# Fitting a nanobody to a helix and its neighbouring strands

A surface that mixes charge with grease asks two things of a binder at once. Exposed leucines gain from being covered, while the glutamates beside them pay a price for losing water unless they find new polar partners. That was the problem at this site on a single-stranded DNA-binding protein from an Elusimicrobiota bacterium, where a helix bearing leucines, glutamates and serines lay next to a patch of β-strands.

The target sequence: MVVQSYDENKVVLSGRLVQDPVLKYTLSKTPVLRFTLAVNTFYKDKKETLYIPVVAYSELALEVSSLIKKGTRIRVEGRLVNRKIKFSNEEEHKLVEVVANKIEVFAK

The starting binder, a 122-residue nanobody: QVQLVESGGGSVQAGGSLRLSCAASGSTYSIGYMGWYRQAPGKQRELVAAINIDGYTGYADFVKGRFTISRDNAKNTVYLQMNSLKPEDTAVYYCKAIPPGPIVTVDADAYWGQGTQVTVSS

In silico complex, binder last:
Amino acid sequence: MVVQSYDENKVVLSGRLVQDPVLKYTLSKTPVLRFTLAVNTFYKDKKETLYIPVVAYSELALEVSSLIKKGTRIRVEGRLVNRKIKFSNEEEHKLVEVVANKIEVFAK
Amino acid sequence: QVQLVESGGGSVQAGGSLRLSCAASGSTYSIGYMGWYRQAPGKQRELVAAINIDGYTGYADFVKGRFTISRDNAKNTVYLQMNSLKPEDTAVYYCKAIPPGPIVTVDADAYWGQGTQVTVSS
Repeated sequence: MVVQSYDENKVVLSGRLVQDPVLKYTLSKTPVLRFTLAVNTFYKDKKETLYIPVVAYSELALEVSSLIKKGTRIRVEGRLVNRKIKFSNEEEHKLVEVVANKIEVFAK
Repeated sequence: QVQLVESGGGSVQAGGSLRLSCAASGSTYSIGYMGWYRQAPGKQRELVAAINIDGYTGYADFVKGRFTISRDNAKNTVYLQMNSLKPEDTAVYYCKAIPPGPIVTVDADAYWGQGTQVTVSS
């Protein structure tokens, strides 16, 4: 059996938005919805919070843009990617974020 | 219950124009997401254009500026102005709506119209 020619990259998270999402256009006029999730987990009664940026594009961005706000709990399926941010002409920094493929919105 | 009724389909010659309408009934509030999709024989349903309650729009790449989506929130109605029609635009066009609510699973809580046929002759 031939092994896949590339690695796997799938993430499933649930959490709450830390602030209202931001909807804007890319240069090519694609809707982009960005927000940060707070994902709480517990290990032996110790709380650990992951803050992870999430981006949704196009149809998904428009579908959920009117449904989520600060505090909304959602489940996201997607993949992890690096996003390059430039501080200067010579220096680039990478942030890890989730590109969403599916979003489910829960009741408050 | 939200019901979606599409209208405005028909036959036109290539280069012609059509204006589709989709009216949502059974709702007393503005619907957050409304969009147009199409399905040609033997192909999967695909997004054409969509608009949210704030007027942000998204278009499929094949639209290339030929179509314009708009909405009238007071009437819960979305429109698709289709210009410069091509034979490859021939399809059944469907309206989709996702009303606001306290619990929304995007795909499961979407409403779909029955579709309107658009036929573009060479």

Numbering runs sequentially along each chain and follows no antibody scheme. All structures and shifts in binding were computed, not measured.

In the starting model, the binder's Y33, in the CDR1 loop, lay against target helix residues L62 and E63. From CDR2, N52 met the same helix, while Y56 and T57 reached the target strand around Y25. The binder's framework residues Y37 and L47 covered target E59, and K96 and I98 of CDR3 met target E63. Each round altered the current lead, meaning the best design up to that point.

## Round 1: Y33F

Think of Y33F here as a large downgrade to predicted binding. The CDR1 tyrosine had rested on target L62 and E63, but with phenylalanine the binder could not be placed reliably. Only a hydroxyl had been removed, and without a trustworthy structure the contacts could not explain the drop. The starting design remained the lead.

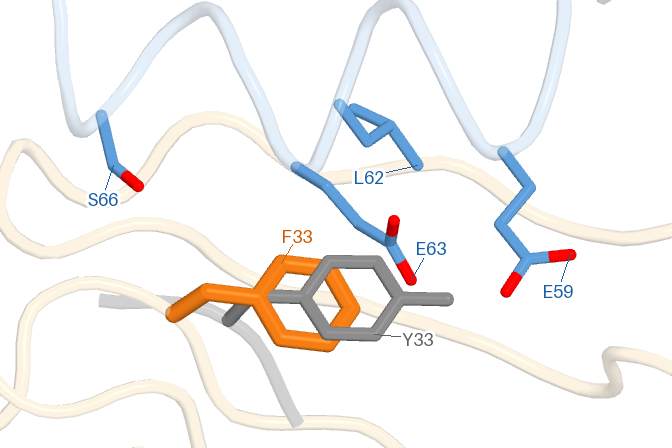
Y33F near target E59, L62, E63 and S66, with the old side chain in gray, the new one in orange and target residues in blue. In every panel, a dashed line is a polar contact in that particular model; the description keeps to bonds found in a majority of the models.

## Round 2: P100R

Swapping in P100R left the nanobody a stronger predicted binder. The CDR3 proline had only grazed target L67, whereas arginine lay against target S66 and hydrogen-bonded to its backbone. Arginine offers reach and hydrogen-bond donors that proline lacks, which probably helped it engage this part of the helix. The change was carried forward.

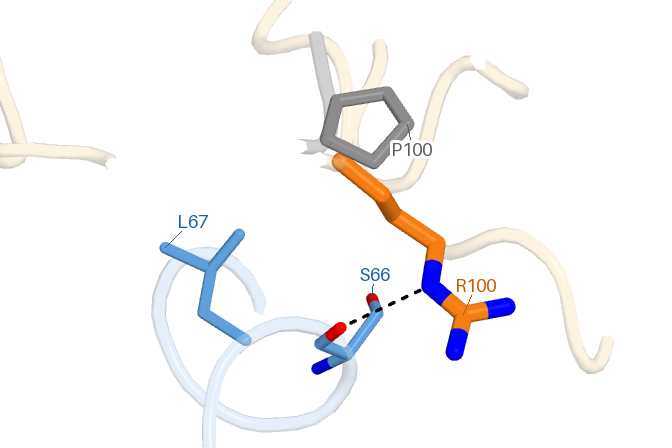
P100R beside target S66 and L67.

## Round 3: G32H

The binder with G32H was predicted to underperform the current lead. The CDR1 glycine had used its backbone to hydrogen-bond to target S66. Histidine bonded to that serine and to the backbone of target L62 and E63, and pressed against S66 and L67. These added contacts did not explain the loss, though fitting a side chain so near the helix may have carried a cost. Glycine stayed.

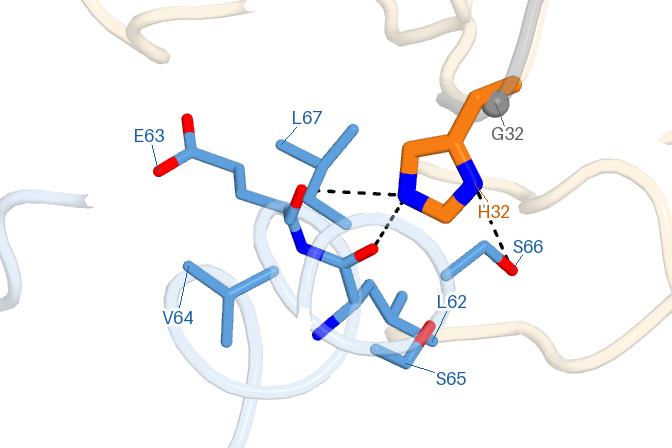
G32H alongside target residues L62 through L67.

## Round 4: R100H

R100H was computed to render the binder less potent than the current lead. Like arginine, histidine sat against target S66 and bonded to its backbone. Elsewhere, binder Y56 gained contact with target K24, and binder D107 no longer lay close to the like charge of target E63. Neither shift looked harmful, so the contacts left this result unexplained. Arginine was retained.

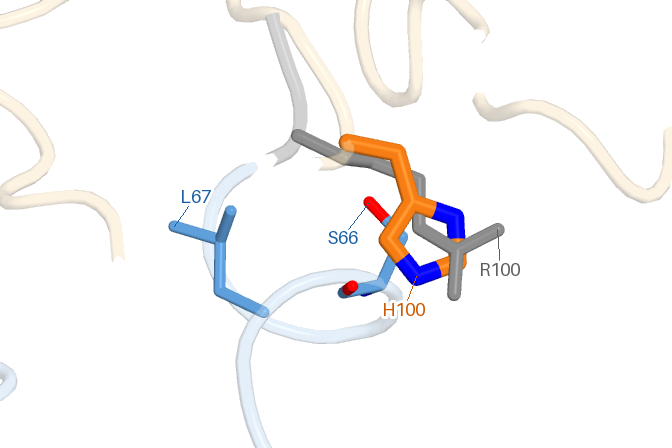
R100H beside target S66 and L67.

## Round 5: Y33F

Set against the current lead, Y33F came out stronger in predicted binding. Phenylalanine kept the tyrosine's contacts with target L62 and E63 and added E59. In CDR3, binder I103 also settled against target L67 and V105, and binder T105 against target E104.

The same change had fared badly in round 1, and the only sequence difference now was R100. Perhaps the arginine steadied an arrangement in which a plain aromatic ring could fit against leucine and the carbon stems of the glutamates. A substitution's value can depend on its background. F33 joined the lead.

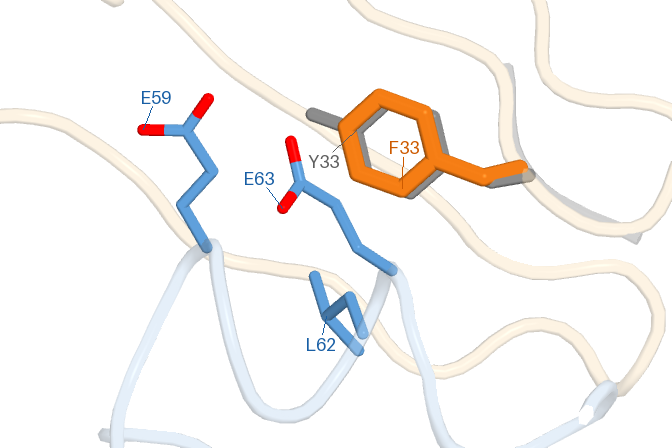
Y33F with target E59, L62 and E63.

## Round 6: Y29F and G58V

For binding to the target, Y29F with G58V was predicted to be favorable. Binder position 29, in CDR1, made no lasting target contact with either ring. In CDR2, glycine had scarcely reached target P31 and L62, while valine nestled against both and against target S58. Filling the space between strand and helix with a small hydrophobic group seemed the likelier cause, but neither change was tested alone. Both were kept.

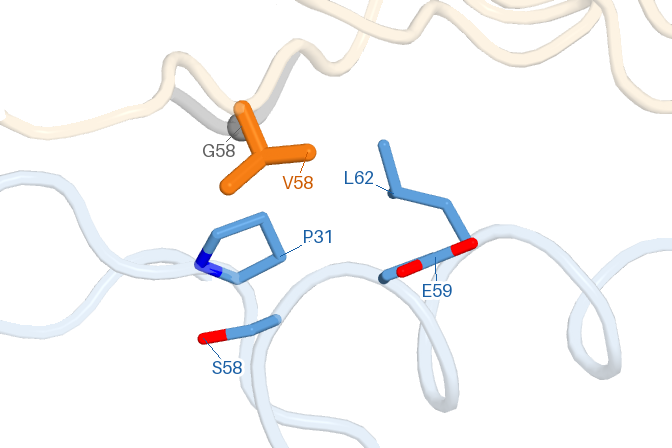
G58V among target P31, S58, E59 and L62.

## Round 7: G32S

G32S amounted to a downgrade in modelled binding. In this lead the glycine only brushed target S66, and serine did little more, skimming S66 and L67. With both histidine and the much smaller serine losing ground, this spot in CDR1 may have depended on the backbone freedom or minimal size of glycine. The lead was unchanged.

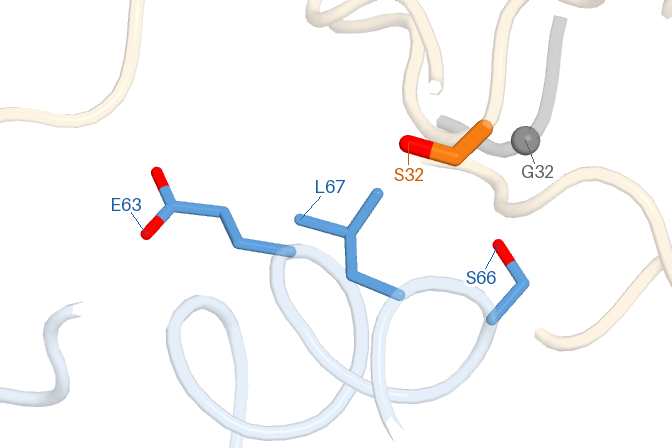
G32S near target E63, S66 and L67.

## Round 8: I98Y

Swapping in I98Y left a far weaker predicted binder. The CDR3 isoleucine had spanned target E63 and L67. Tyrosine stayed on E63 and added a hydrogen bond to it, but gave up L67, and binder R100 lost its packing against target S66. The long, flat ring probably fitted the helix less well than a branched aliphatic chain, at a cost the new bond could not repay. Isoleucine stayed.

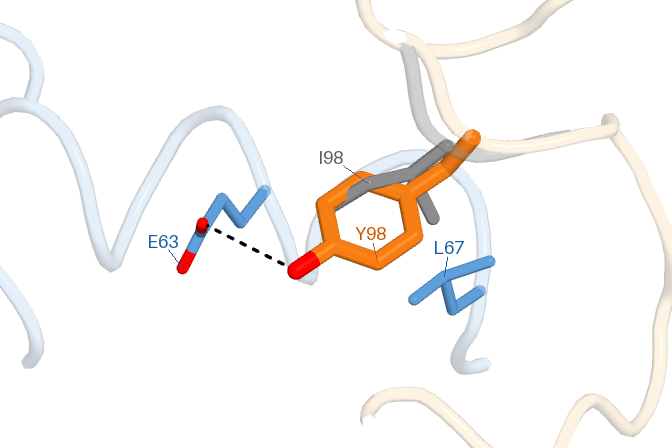
I98Y with target E63 and L67.

## Round 9: F33W

The binder with F33W fell far short of the current lead in the prediction. Phenylalanine had fitted against target E59, L62 and E63, while the tryptophan variant yielded no dependable binding arrangement. Its double ring may simply have been too large for that space. The change was dropped.

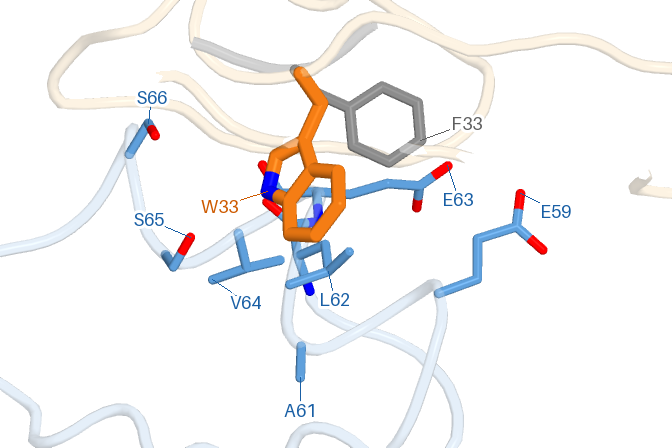
F33W, with the variant laid onto the earlier design's pose, near target E59, L62, E63 and S66.

## Round 10: Y56K

Y56K was predicted to make the binder much less potent. The CDR2 tyrosine had lain along target L23, K24 and Y25, hydrogen-bonding to the backbone of L23. Lysine still touched L23 and Y25 but lost the bond and the K24 contact. Binder N52 also lost its packing on target L62, as did binder V58 on target S58. A flexible, charged chain seemed a poor substitute for a ring against this strand, and tyrosine was kept.

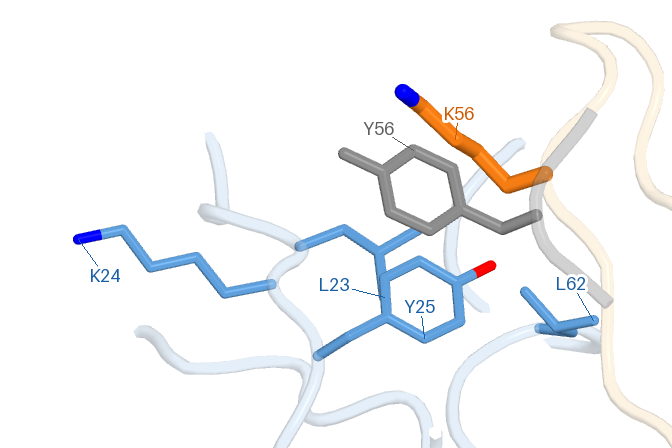
Y56K beside target L23, K24, Y25 and L62.

## Round 11: N52W

Compared with the current lead, N52W was far weaker in computed binding. The CDR2 asparagine had leaned on target L62 and hydrogen-bonded to target S65. With tryptophan, no reliable complex emerged. A bulky ring plausibly could not fit where a small amide had met the helix. The change was discarded.

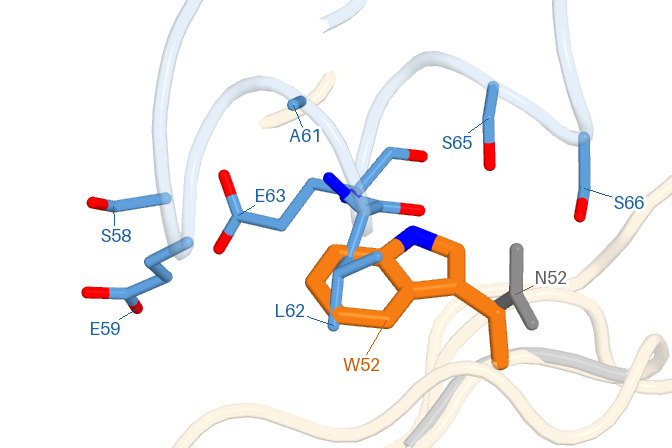
N52W, with the variant laid onto the earlier design's pose, near target residues including L62, S65 and S66.

## Round 12: Y56V

Against this target, Y56V was modelled as strongly unfavorable. Valine touched target L23 and Y25 and added P31 and L62, while binder I103 picked up target A107. As with lysine, however, the bond to the target's L23 backbone and the contact with K24 were gone. Extra hydrophobic contact apparently could not replace that hold on the strand, and the lead stood.

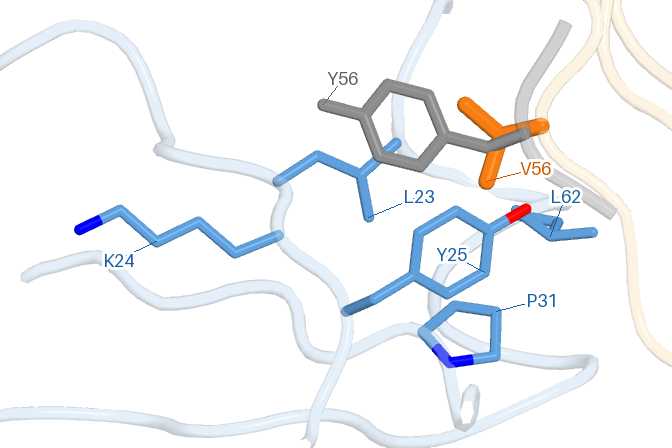
Y56V among target L23, K24, Y25, P31 and L62.

## Round 13: R100S and V104I

Think of R100S with V104I as roughly neutral for predicted binding. Both lay in CDR3. Arginine had rested against target S66, whereas serine only skimmed S66 and L67. At binder position 104, a faint touch on target F106 spread to target E104 and V105. Either both changes mattered little in this lead or they offset each other. Neither was adopted.

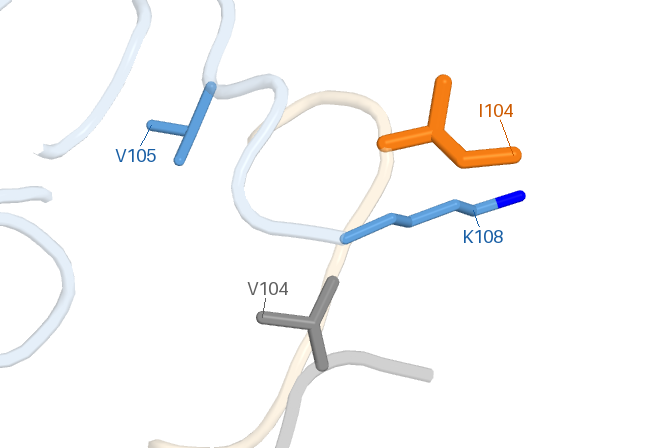
V104I, with the old binder laid onto the new pose, near target V105 and K108.

## Round 14: N52M and V104P

Introducing N52M and V104P left the nanobody a much weaker predicted binder. Binder N52 had engaged target L62 and S65, and binder V104 had grazed target F106, but the variant could not be positioned with confidence. Methionine lacks the amide that bonded to the serine, and proline could have reshaped CDR3, so either might have been responsible. Both were dropped.

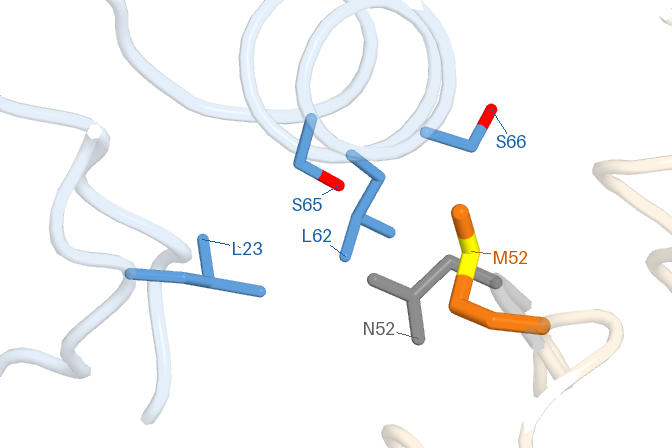
N52M near target L23, L62, S65 and S66.

## Round 15: Y56I

The binder with Y56I trailed the current lead by a wide predicted margin. Like valine, isoleucine contacted target L23, Y25, P31 and L62, but missed K24 and the backbone hydrogen bond. All three replacements shared those losses, suggesting that tyrosine's ring and hydroxyl offered something hydrophobic bulk did not. Tyrosine stayed.

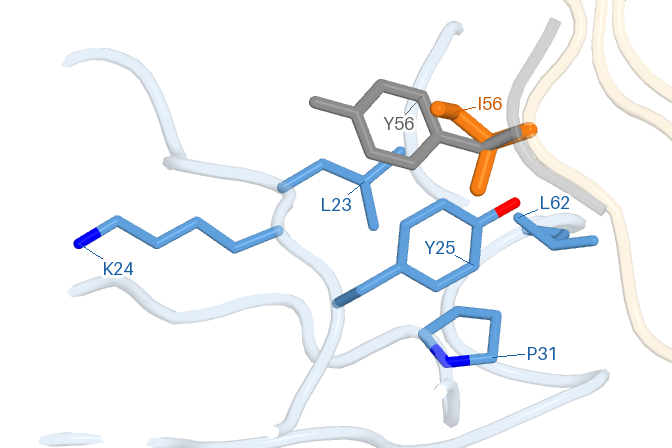
Y56I among target L23, K24, Y25, P31 and L62.

## Round 16: N52D and T105I

Together, N52D and T105I were predicted to render the binder far less potent. Aspartate preserved the contact with target L62 and the hydrogen bond to S65. In CDR3, threonine had made no consistent contact, and isoleucine just reached target A107. The contacts did not account for the drop. A negative charge near an already acidic helix was one possible cause, but the two changes were not separated. Neither was kept.

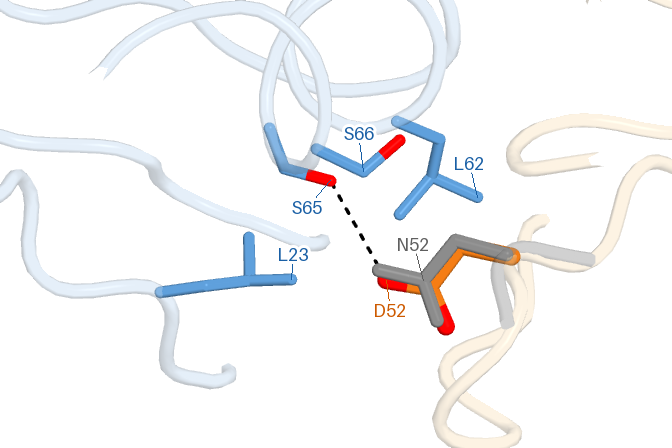
N52D near target L23, L62, S65 and S66.

## What this target wants

The best design overall was the lead from round 6, carrying Y29F, Y33F, G58V and P100R. It was predicted to bind far better than the start, and its interface was modelled with confidence.

Its sequence: QVQLVESGGGSVQAGGSLRLSCAASGSTFSIGFMGWYRQAPGKQRELVAAINIDGYTVYADFVKGRFTISRDNAKNTVYLQMNSLKPEDTAVYYCKAIPRGPIVTVDADAYWGQGTQVTVSS

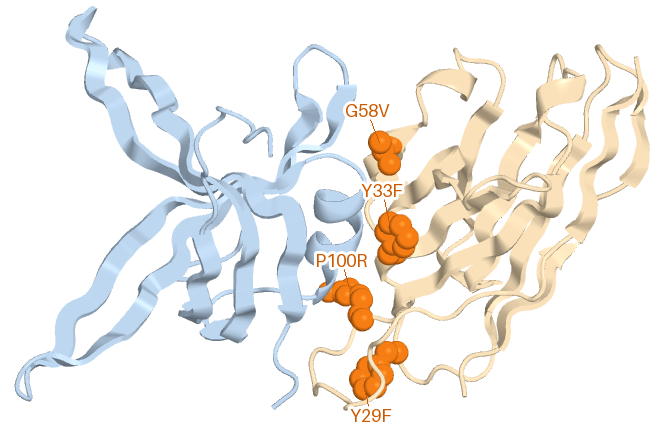
The final complex, with the target in pale blue, the binder in pale orange and side chains that differ from the start as orange spheres.

Along the target's strand, the predictions favored tyrosine at binder position 56, lying across L23 to Y25 and bonding to the backbone, with binder T57 bonding to target Y25. On the helix, they favored a small, neutral amide at binder position 52, a branched aliphatic chain at 98 and, once R100 was present, phenylalanine at 33. Binder Y37, L47 and K96 were never varied, but they partnered the target's glutamates, with K96 forming salt bridges to both E59 and E63.

Valine suited binder position 58, although its predicted gain came together with Y29F. Arginine did better than proline or histidine at 100, yet serine paired with V104I was about as good.

The predictions argued against histidine or serine in place of binder G32, larger aromatics at 33, 52 or 98, and lysine or aliphatic residues at 56. Methionine and aspartate at 52 were also suspect, though each was tried only in a pair. Above all, they favored keeping a close fit, since new contacts seldom made up for losing an established one.